Designing a nanobody against a Shimia DUF1127 protein

The site on this DUF1127 domain-containing protein, from an unclassified Shimia, posed a mixed chemical problem. Its helices and loops placed leucines and a methionine among acidic side chains and arginines, so a binder had to cover greasy surface while accommodating the charges around it. All structures and binding effects described here were predicted by computer, and none was measured.

Target sequence: MAYAANSAPVAAPKASGFSAFIANLAERLRQYRVYRETYNELSALSDRELNDLGLSRSMIRRLAIEASQDA

Starting nanobody: QVQLQESGGGLVQAGGSLRLSCAASGNLSSVLFMGWYRQAPGKEREFVASITVRGFTNYADSVKGRFTISRDNAKNTVYLQMNSLKPEDTAVYYCAVVRFYRGRPRGLIRYWGQGTQVTVSS

Predicted structure:
Amino acid sequence: MAYAANSAPVAAPKASGFSAFIANLAERLRQYRVYRETYNELSALSDRELNDLGLSRSMIRRLAIEASQDA
Amino acid sequence: QVQLQESGGGLVQAGGSLRLSCAASGNLSSVLFMGWYRQAPGKEREFVASITVRGFTNYADSVKGRFTISRDNAKNTVYLQMNSLKPEDTAVYYCAVVRFYRGRPRGLIRYWGQGTQVTVSS
Repeated sequence: MAYAANSAPVAAPKASGFSAFIANLAERLRQYRVYRETYNELSALSDRELNDLGLSRSMIRRLAIEASQDA
Repeated sequence: QVQLQESGGGLVQAGGSLRLSCAASGNLSSVLFMGWYRQAPGKEREFVASITVRGFTNYADSVKGRFTISRDNAKNTVYLQMNSLKPEDTAVYYCAVVRFYRGRPRGLIRYWGQGTQVTVSS
């Protein structure tokens, strides 16, 4: 799982604070799905296909991370 | 759905410089990277340089130290600064955008520009 939100409860949470917490969890799940889908797609490429794109297998994780952050 | 407009090609003497530009428009969602590829007569198209959305760059060994890929603040235009040009750099240079479409069908989609000729005379 992704890291916990940094919103330690210093004061009593508002209703909007709980909704924001839930939305943050949903966003983390969405990002993880984008990461996994991108990683799986790039990892399925043959060595020739990766070379044709100018990619090495070491770049796949970087690209999947970027995709998850930009989606 | 992605349109690529290349410019900046031409004829230059060995040792000279050119700057290629590629303006992208249309559906730029889910772009993984943009890059430059080249094809000399009788050869397969080969990778030259790429830049990710976040600015990470990659270069073919043959151009490292001589070429620099960059993107402007608008994020829709990519440049290739080509220095210390050699006759073997002569080729048609193509801009490309690679998207990962997560709808149906899912997959990588590569869009190509029309190409711009770079000719380096000795």

Numbering runs sequentially along each chain rather than following an antibody scheme, and residues belong to the binder unless marked as the target's. Initially, CDR1 and the framework covered the middle of the site, including target L42, L53 and L55. CDR2 lay against the helix carrying target R62 and E66, and CDR3 against the one carrying target E37 and E41. Each candidate was built on the best design so far, called the parent.

1. F100->L + L108->Y changed two CDR3 residues: F100 rested on target E37, T38 and E41, and L108 on target L42. With both mutations made, the binder was predicted to grip more loosely than the parent, which was kept. L100 reached only target T38, while Y108 lay against target L45 and L53. The rearranged packing may have fitted less well, but neither mutation could be blamed alone.

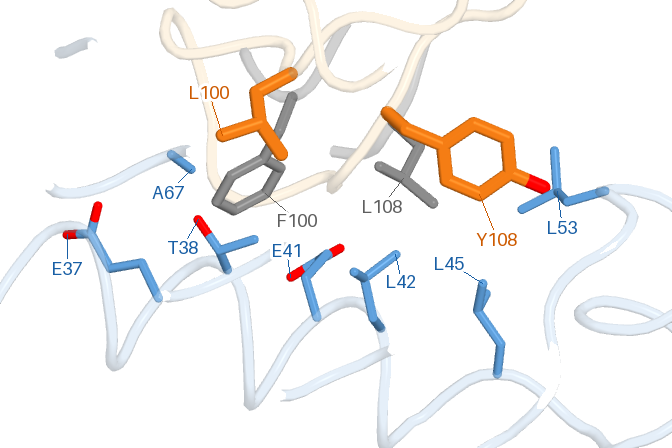
F100->L + L108->Y near target E37, T38, E41, L42, L45 and L53, with old side chains gray, new ones orange and target residues blue. Each close-up shows one of several predicted models, with close polar atoms joined by dashes; the text follows the consensus of the predictions, so the two can differ.

2. V53->P + F56->Y altered CDR2, where V53 grazed target E66 and D70 and F56 leaned on target R62. The pair seemed to enhance predicted affinity, and this candidate became the parent. P53 met target D70, and Y56 spread across target R62, L63 and E66. Proline may have steadied the loop, and tyrosine's hydroxyl may have suited the partly charged surface, though their effects were not separated.

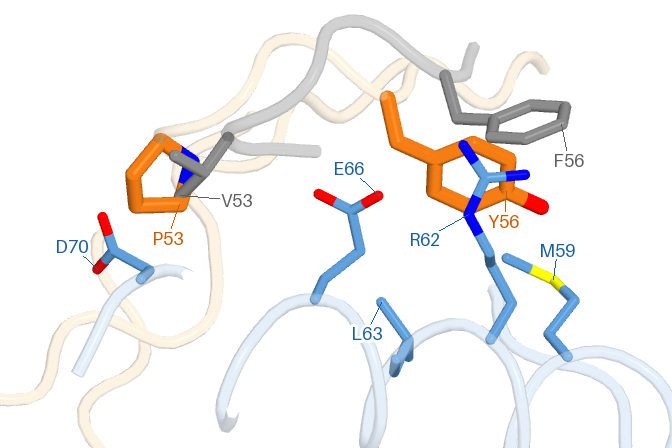
V53->P + F56->Y beside target R62, L63, E66 and D70.

3. I109->A shortened a CDR3 residue that had no lasting contact with the target. Predicted affinity went down, and isoleucine stayed. A109 made no steady contact either, so direct interactions did not explain the loss. The larger side chain perhaps supported the loop's shape.

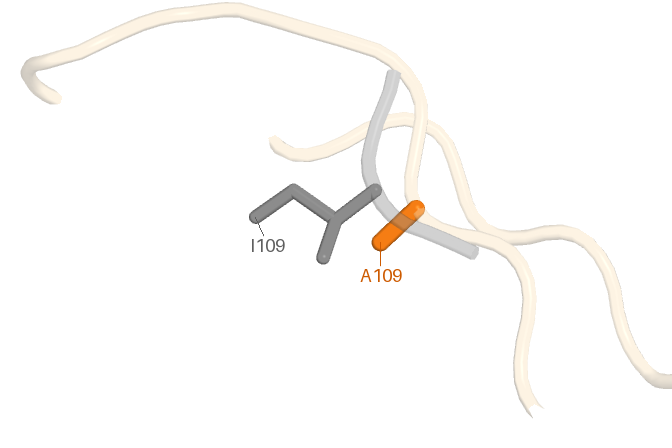
I109->A, with no target residue near enough to draw.

4. L32->F + V98->T replaced a CDR1 leucine lying against target L42 and a CDR3 valine brushing target L53. Set against the parent, the candidate's computed binding was far inferior, and it was dropped. It could not be placed reliably on the target, leaving its contacts unknown. Crowding by the ring or added polarity from threonine could have been responsible.

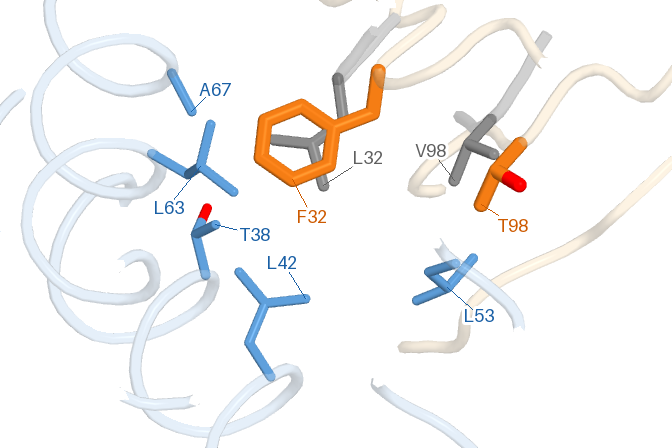
L32->F + V98->T with target T38, L42 and L53.

5. R106->P removed a CDR3 arginine that lay against target E37 and formed a salt bridge with it. The resulting binder was expected to hold about as tightly as the parent, which remained in place. P106 touched target E37 and E41, so packing or loop stiffness may have offset the lost charge pair.

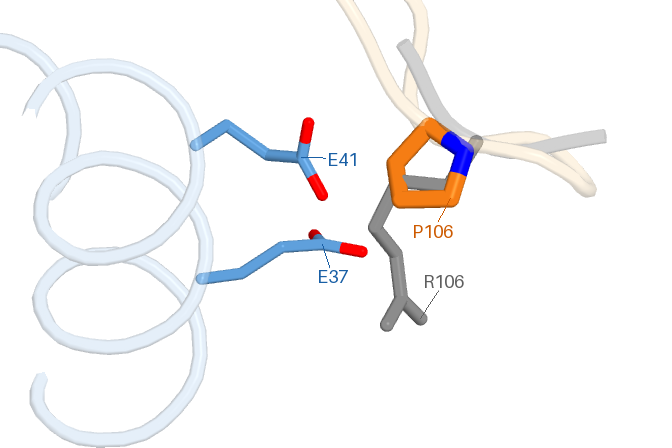
R106->P beside target E37 and E41.

6. R102->H exchanged a CDR3 arginine resting on target V34 and E37. It appeared to leave modelled affinity intact and was not adopted. H102 still touched target V34 and hydrogen-bonded to target E37, plausibly an even trade.

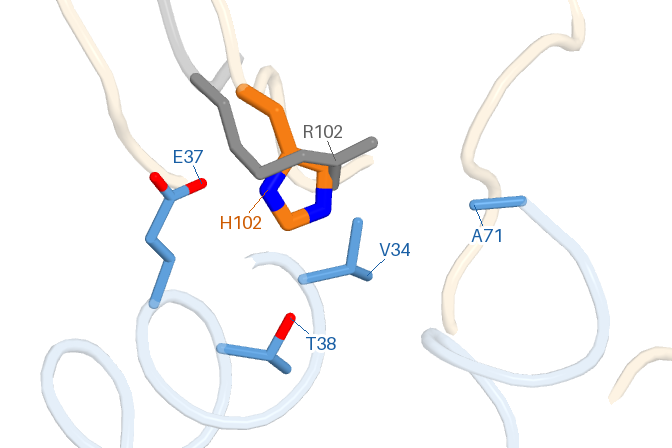
R102->H near target V34, E37 and T38.

7. F100->W + R106->K enlarged the ring on target E37, T38 and E41 and replaced the arginine paired with target E37. Predicted affinity fell sharply, and the parent stood. W100 touched the same residues, whereas K106 lost the salt bridge and only skimmed target E41. Either that loss or tryptophan's bulk could have been costly.

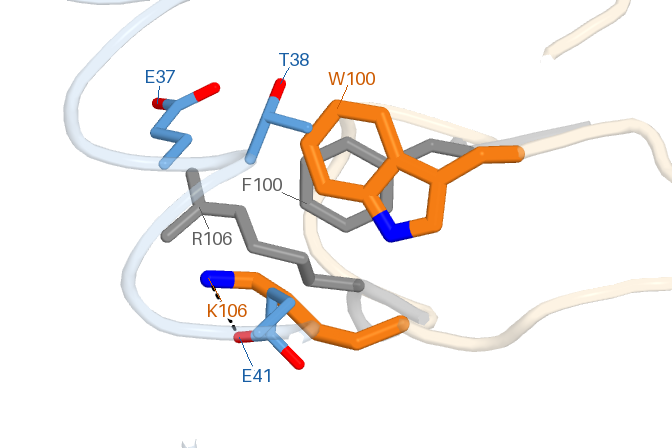
F100->W + R106->K beside target E37, T38 and E41.

8. Y56->K + G107->L replaced the ring spanning target R62, L63 and E66, along with a CDR3 glycine just reaching target E41. Compared with the parent's, modelled binding proved much weaker, and both mutations were discarded. K56 merely grazed target E66, and L107 added no packing. Lost aromatic coverage was a likely cause, although the loop may also have needed glycine's flexibility.

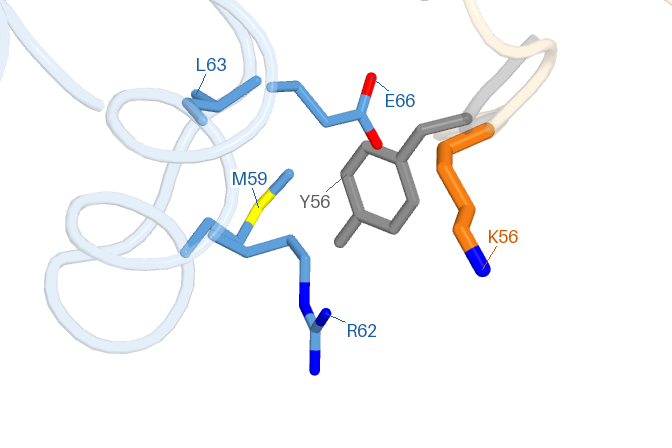
Y56->K near target M59, R62, L63 and E66.

9. F100->K + G107->N put polar side chains in place of the ring on target E37, T38 and E41 and the glycine near target E41. Once both were made, the predicted grip was far looser, and the parent was retained. K100 nevertheless formed a salt bridge with target E37 and a hydrogen bond with target T38. Such bonds may not have repaid the cost of stripping water from a charge, though asparagine's share was unknown.

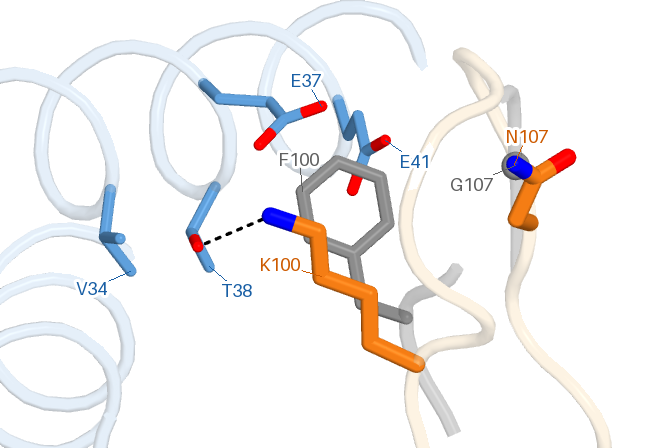
F100->K + G107->N with target V34, E37, T38 and E41.

10. R106->Q neutralized the arginine paired with target E37. It seemed to diminish computed affinity and was set aside. Q106 made only glancing contact with target E41. Since proline had been tolerated here, the likely problem was losing the salt bridge without packing or rigidity to compensate.

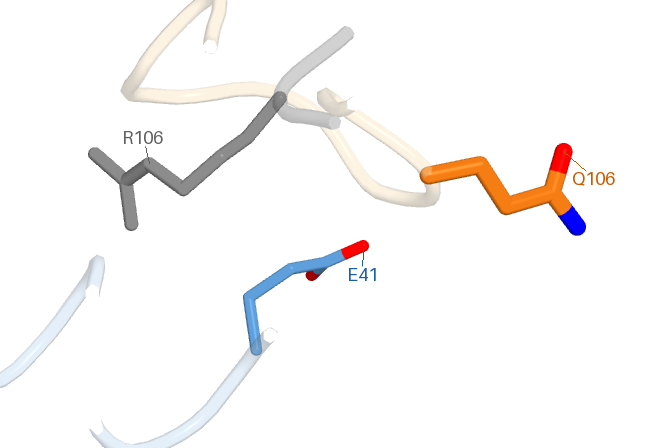
R106->Q near target E41, with the old binder overlaid on the new pose.

11. F33->L + P53->V shrank a CDR1 residue covering target L53 and L55 and reverted the proline resting on target D70. Predicted affinity dropped steeply, so neither was kept. L33 retained only target L55, V53 scarcely reached the target, and framework Y37 lost its packing against target L53. Poorer coverage of the central leucines probably mattered, perhaps along with a looser CDR2.

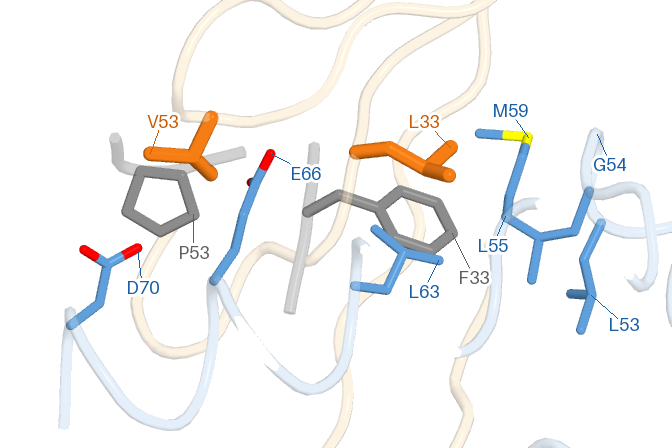
F33->L + P53->V near target L53, L55, E66 and D70.

12. F100->M put a flexible, nonpolar chain in place of the ring on target E37, T38 and E41. Set against the parent, this candidate showed superior predicted binding and replaced it. M100 itself rested only on target E41, but L32 gained target T38, F33 shifted from target L53 to target L63, and F47 gained target L53. Methionine may have let the wider interface settle more comfortably.

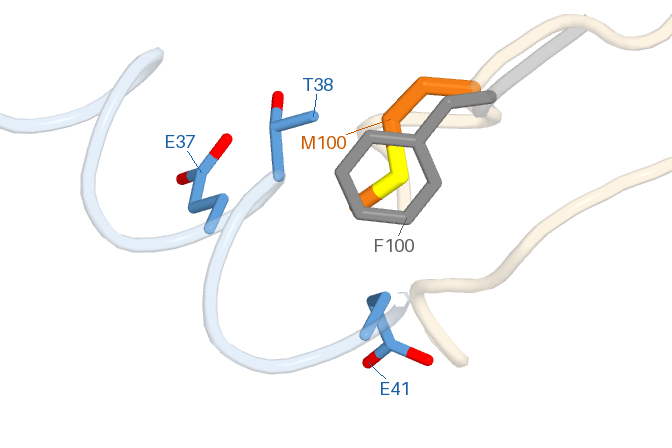
F100->M beside target E37, T38 and E41.

13. Y56->W + R106->P changed a tyrosine that now leaned only on target R62, plus the arginine bridging to target E37. With these in place, the binder was predicted to grip more tightly, and it became the parent. W56 covered target M59, R62, L63 and E66, P106 touched target E37, and R104 took up a salt bridge to that glutamate. Proline alone had been neutral in an earlier parent, which suggested that the broader ring supplied the gain.

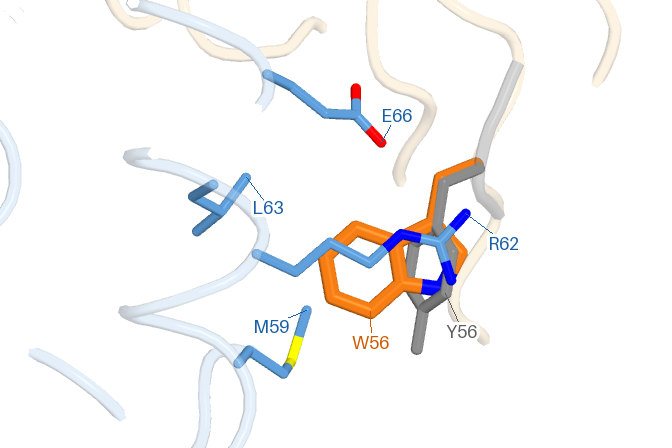
Y56->W beside target M59, R62, L63 and E66.

14. R54->K swapped a CDR2 arginine that touched target E66 and Q69, hydrogen-bonded to the latter's backbone and paired with target D70. Computed affinity seemed unaffected, and arginine stayed. K54 kept the packing and salt bridge, suggesting that the lost hydrogen bond contributed little.

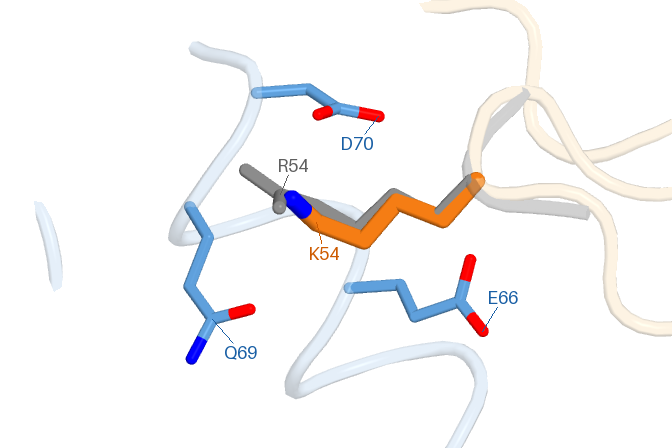
R54->K near target E66, Q69 and D70.

15. R104->G removed a CDR3 side chain that paired with target E37 but sat near the positive target R33. Predicted affinity stayed about level, leaving the parent unchanged. G104 had no persistent contact with the target, so losing an attraction and a repulsion together may have cancelled out.

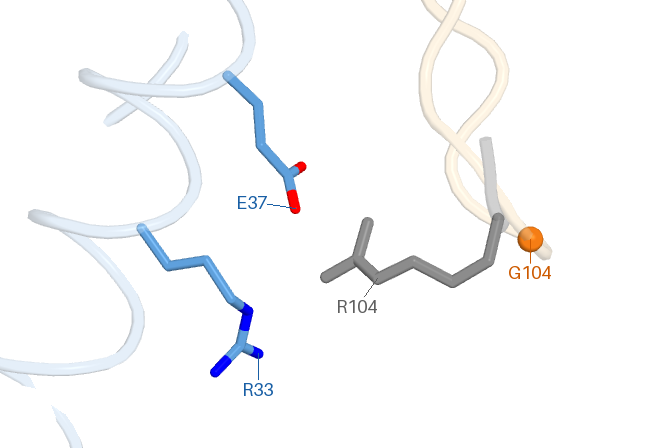
R104->G with target R33 and E37.

16. P53->R + G107->T changed residues that lightly brushed target D70 and E41, respectively. In modelled binding, candidate and parent were practically indistinguishable, and the parent was kept. R53 lay against target D70, T107 remained marginal, and R104 lost its salt bridge. Small gains and losses may have balanced.

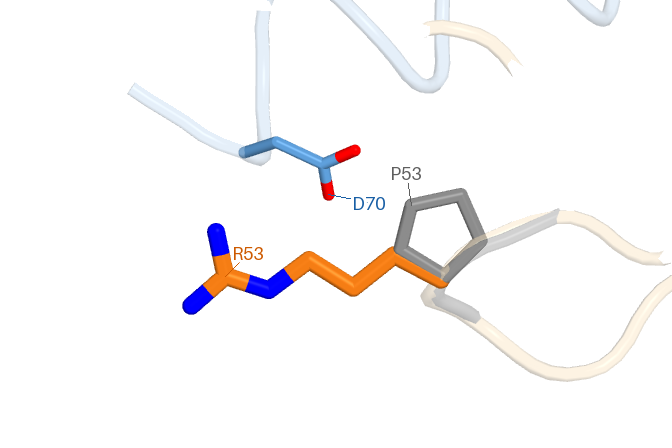
P53->R beside target D70.

The best design was candidate 13, which carried V53->P + F56->W + F100->M + R106->P relative to the start. It was predicted to bind far better than the starting nanobody, and its interface was modelled with confidence.

Final sequence: QVQLQESGGGLVQAGGSLRLSCAASGNLSSVLFMGWYRQAPGKEREFVASITPRGWTNYADSVKGRFTISRDNAKNTVYLQMNSLKPEDTAVYYCAVVRMYRGRPPGLIRYWGQGTQVTVSS

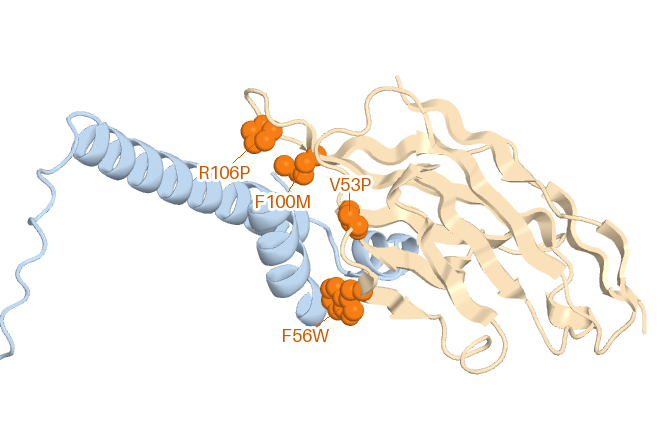
The whole final complex, with the target pale blue, the binder pale orange and side chains that differ from the start as orange spheres.

Overall, the predictions favored a nonpolar center with polar partners around it. L32, F33, Y37, F47 and L108 covered the target's central leucines, while Y37 and N58 hydrogen-bonded to its loop backbone. Salt bridges joined E44 to target R48, R54 to target D70, and R102 and R104 to target E37, although those three arginines each tolerated a substitution. The clearest preferences were a broad aromatic at position 56, flexible and nonpolar methionine at 100, and proline or arginine at 106.

The predictions argued against alanine at 109, even though that position made no steady target contact, and against glutamine at 106. Less certainly, because these came in pairs, they disfavored enlarging L32, shrinking F33, placing lysine at 56, or placing leucine, tryptophan or lysine at 100. Despite the site's many acidic residues, well-fitting packing appeared to count for more than added positive charge.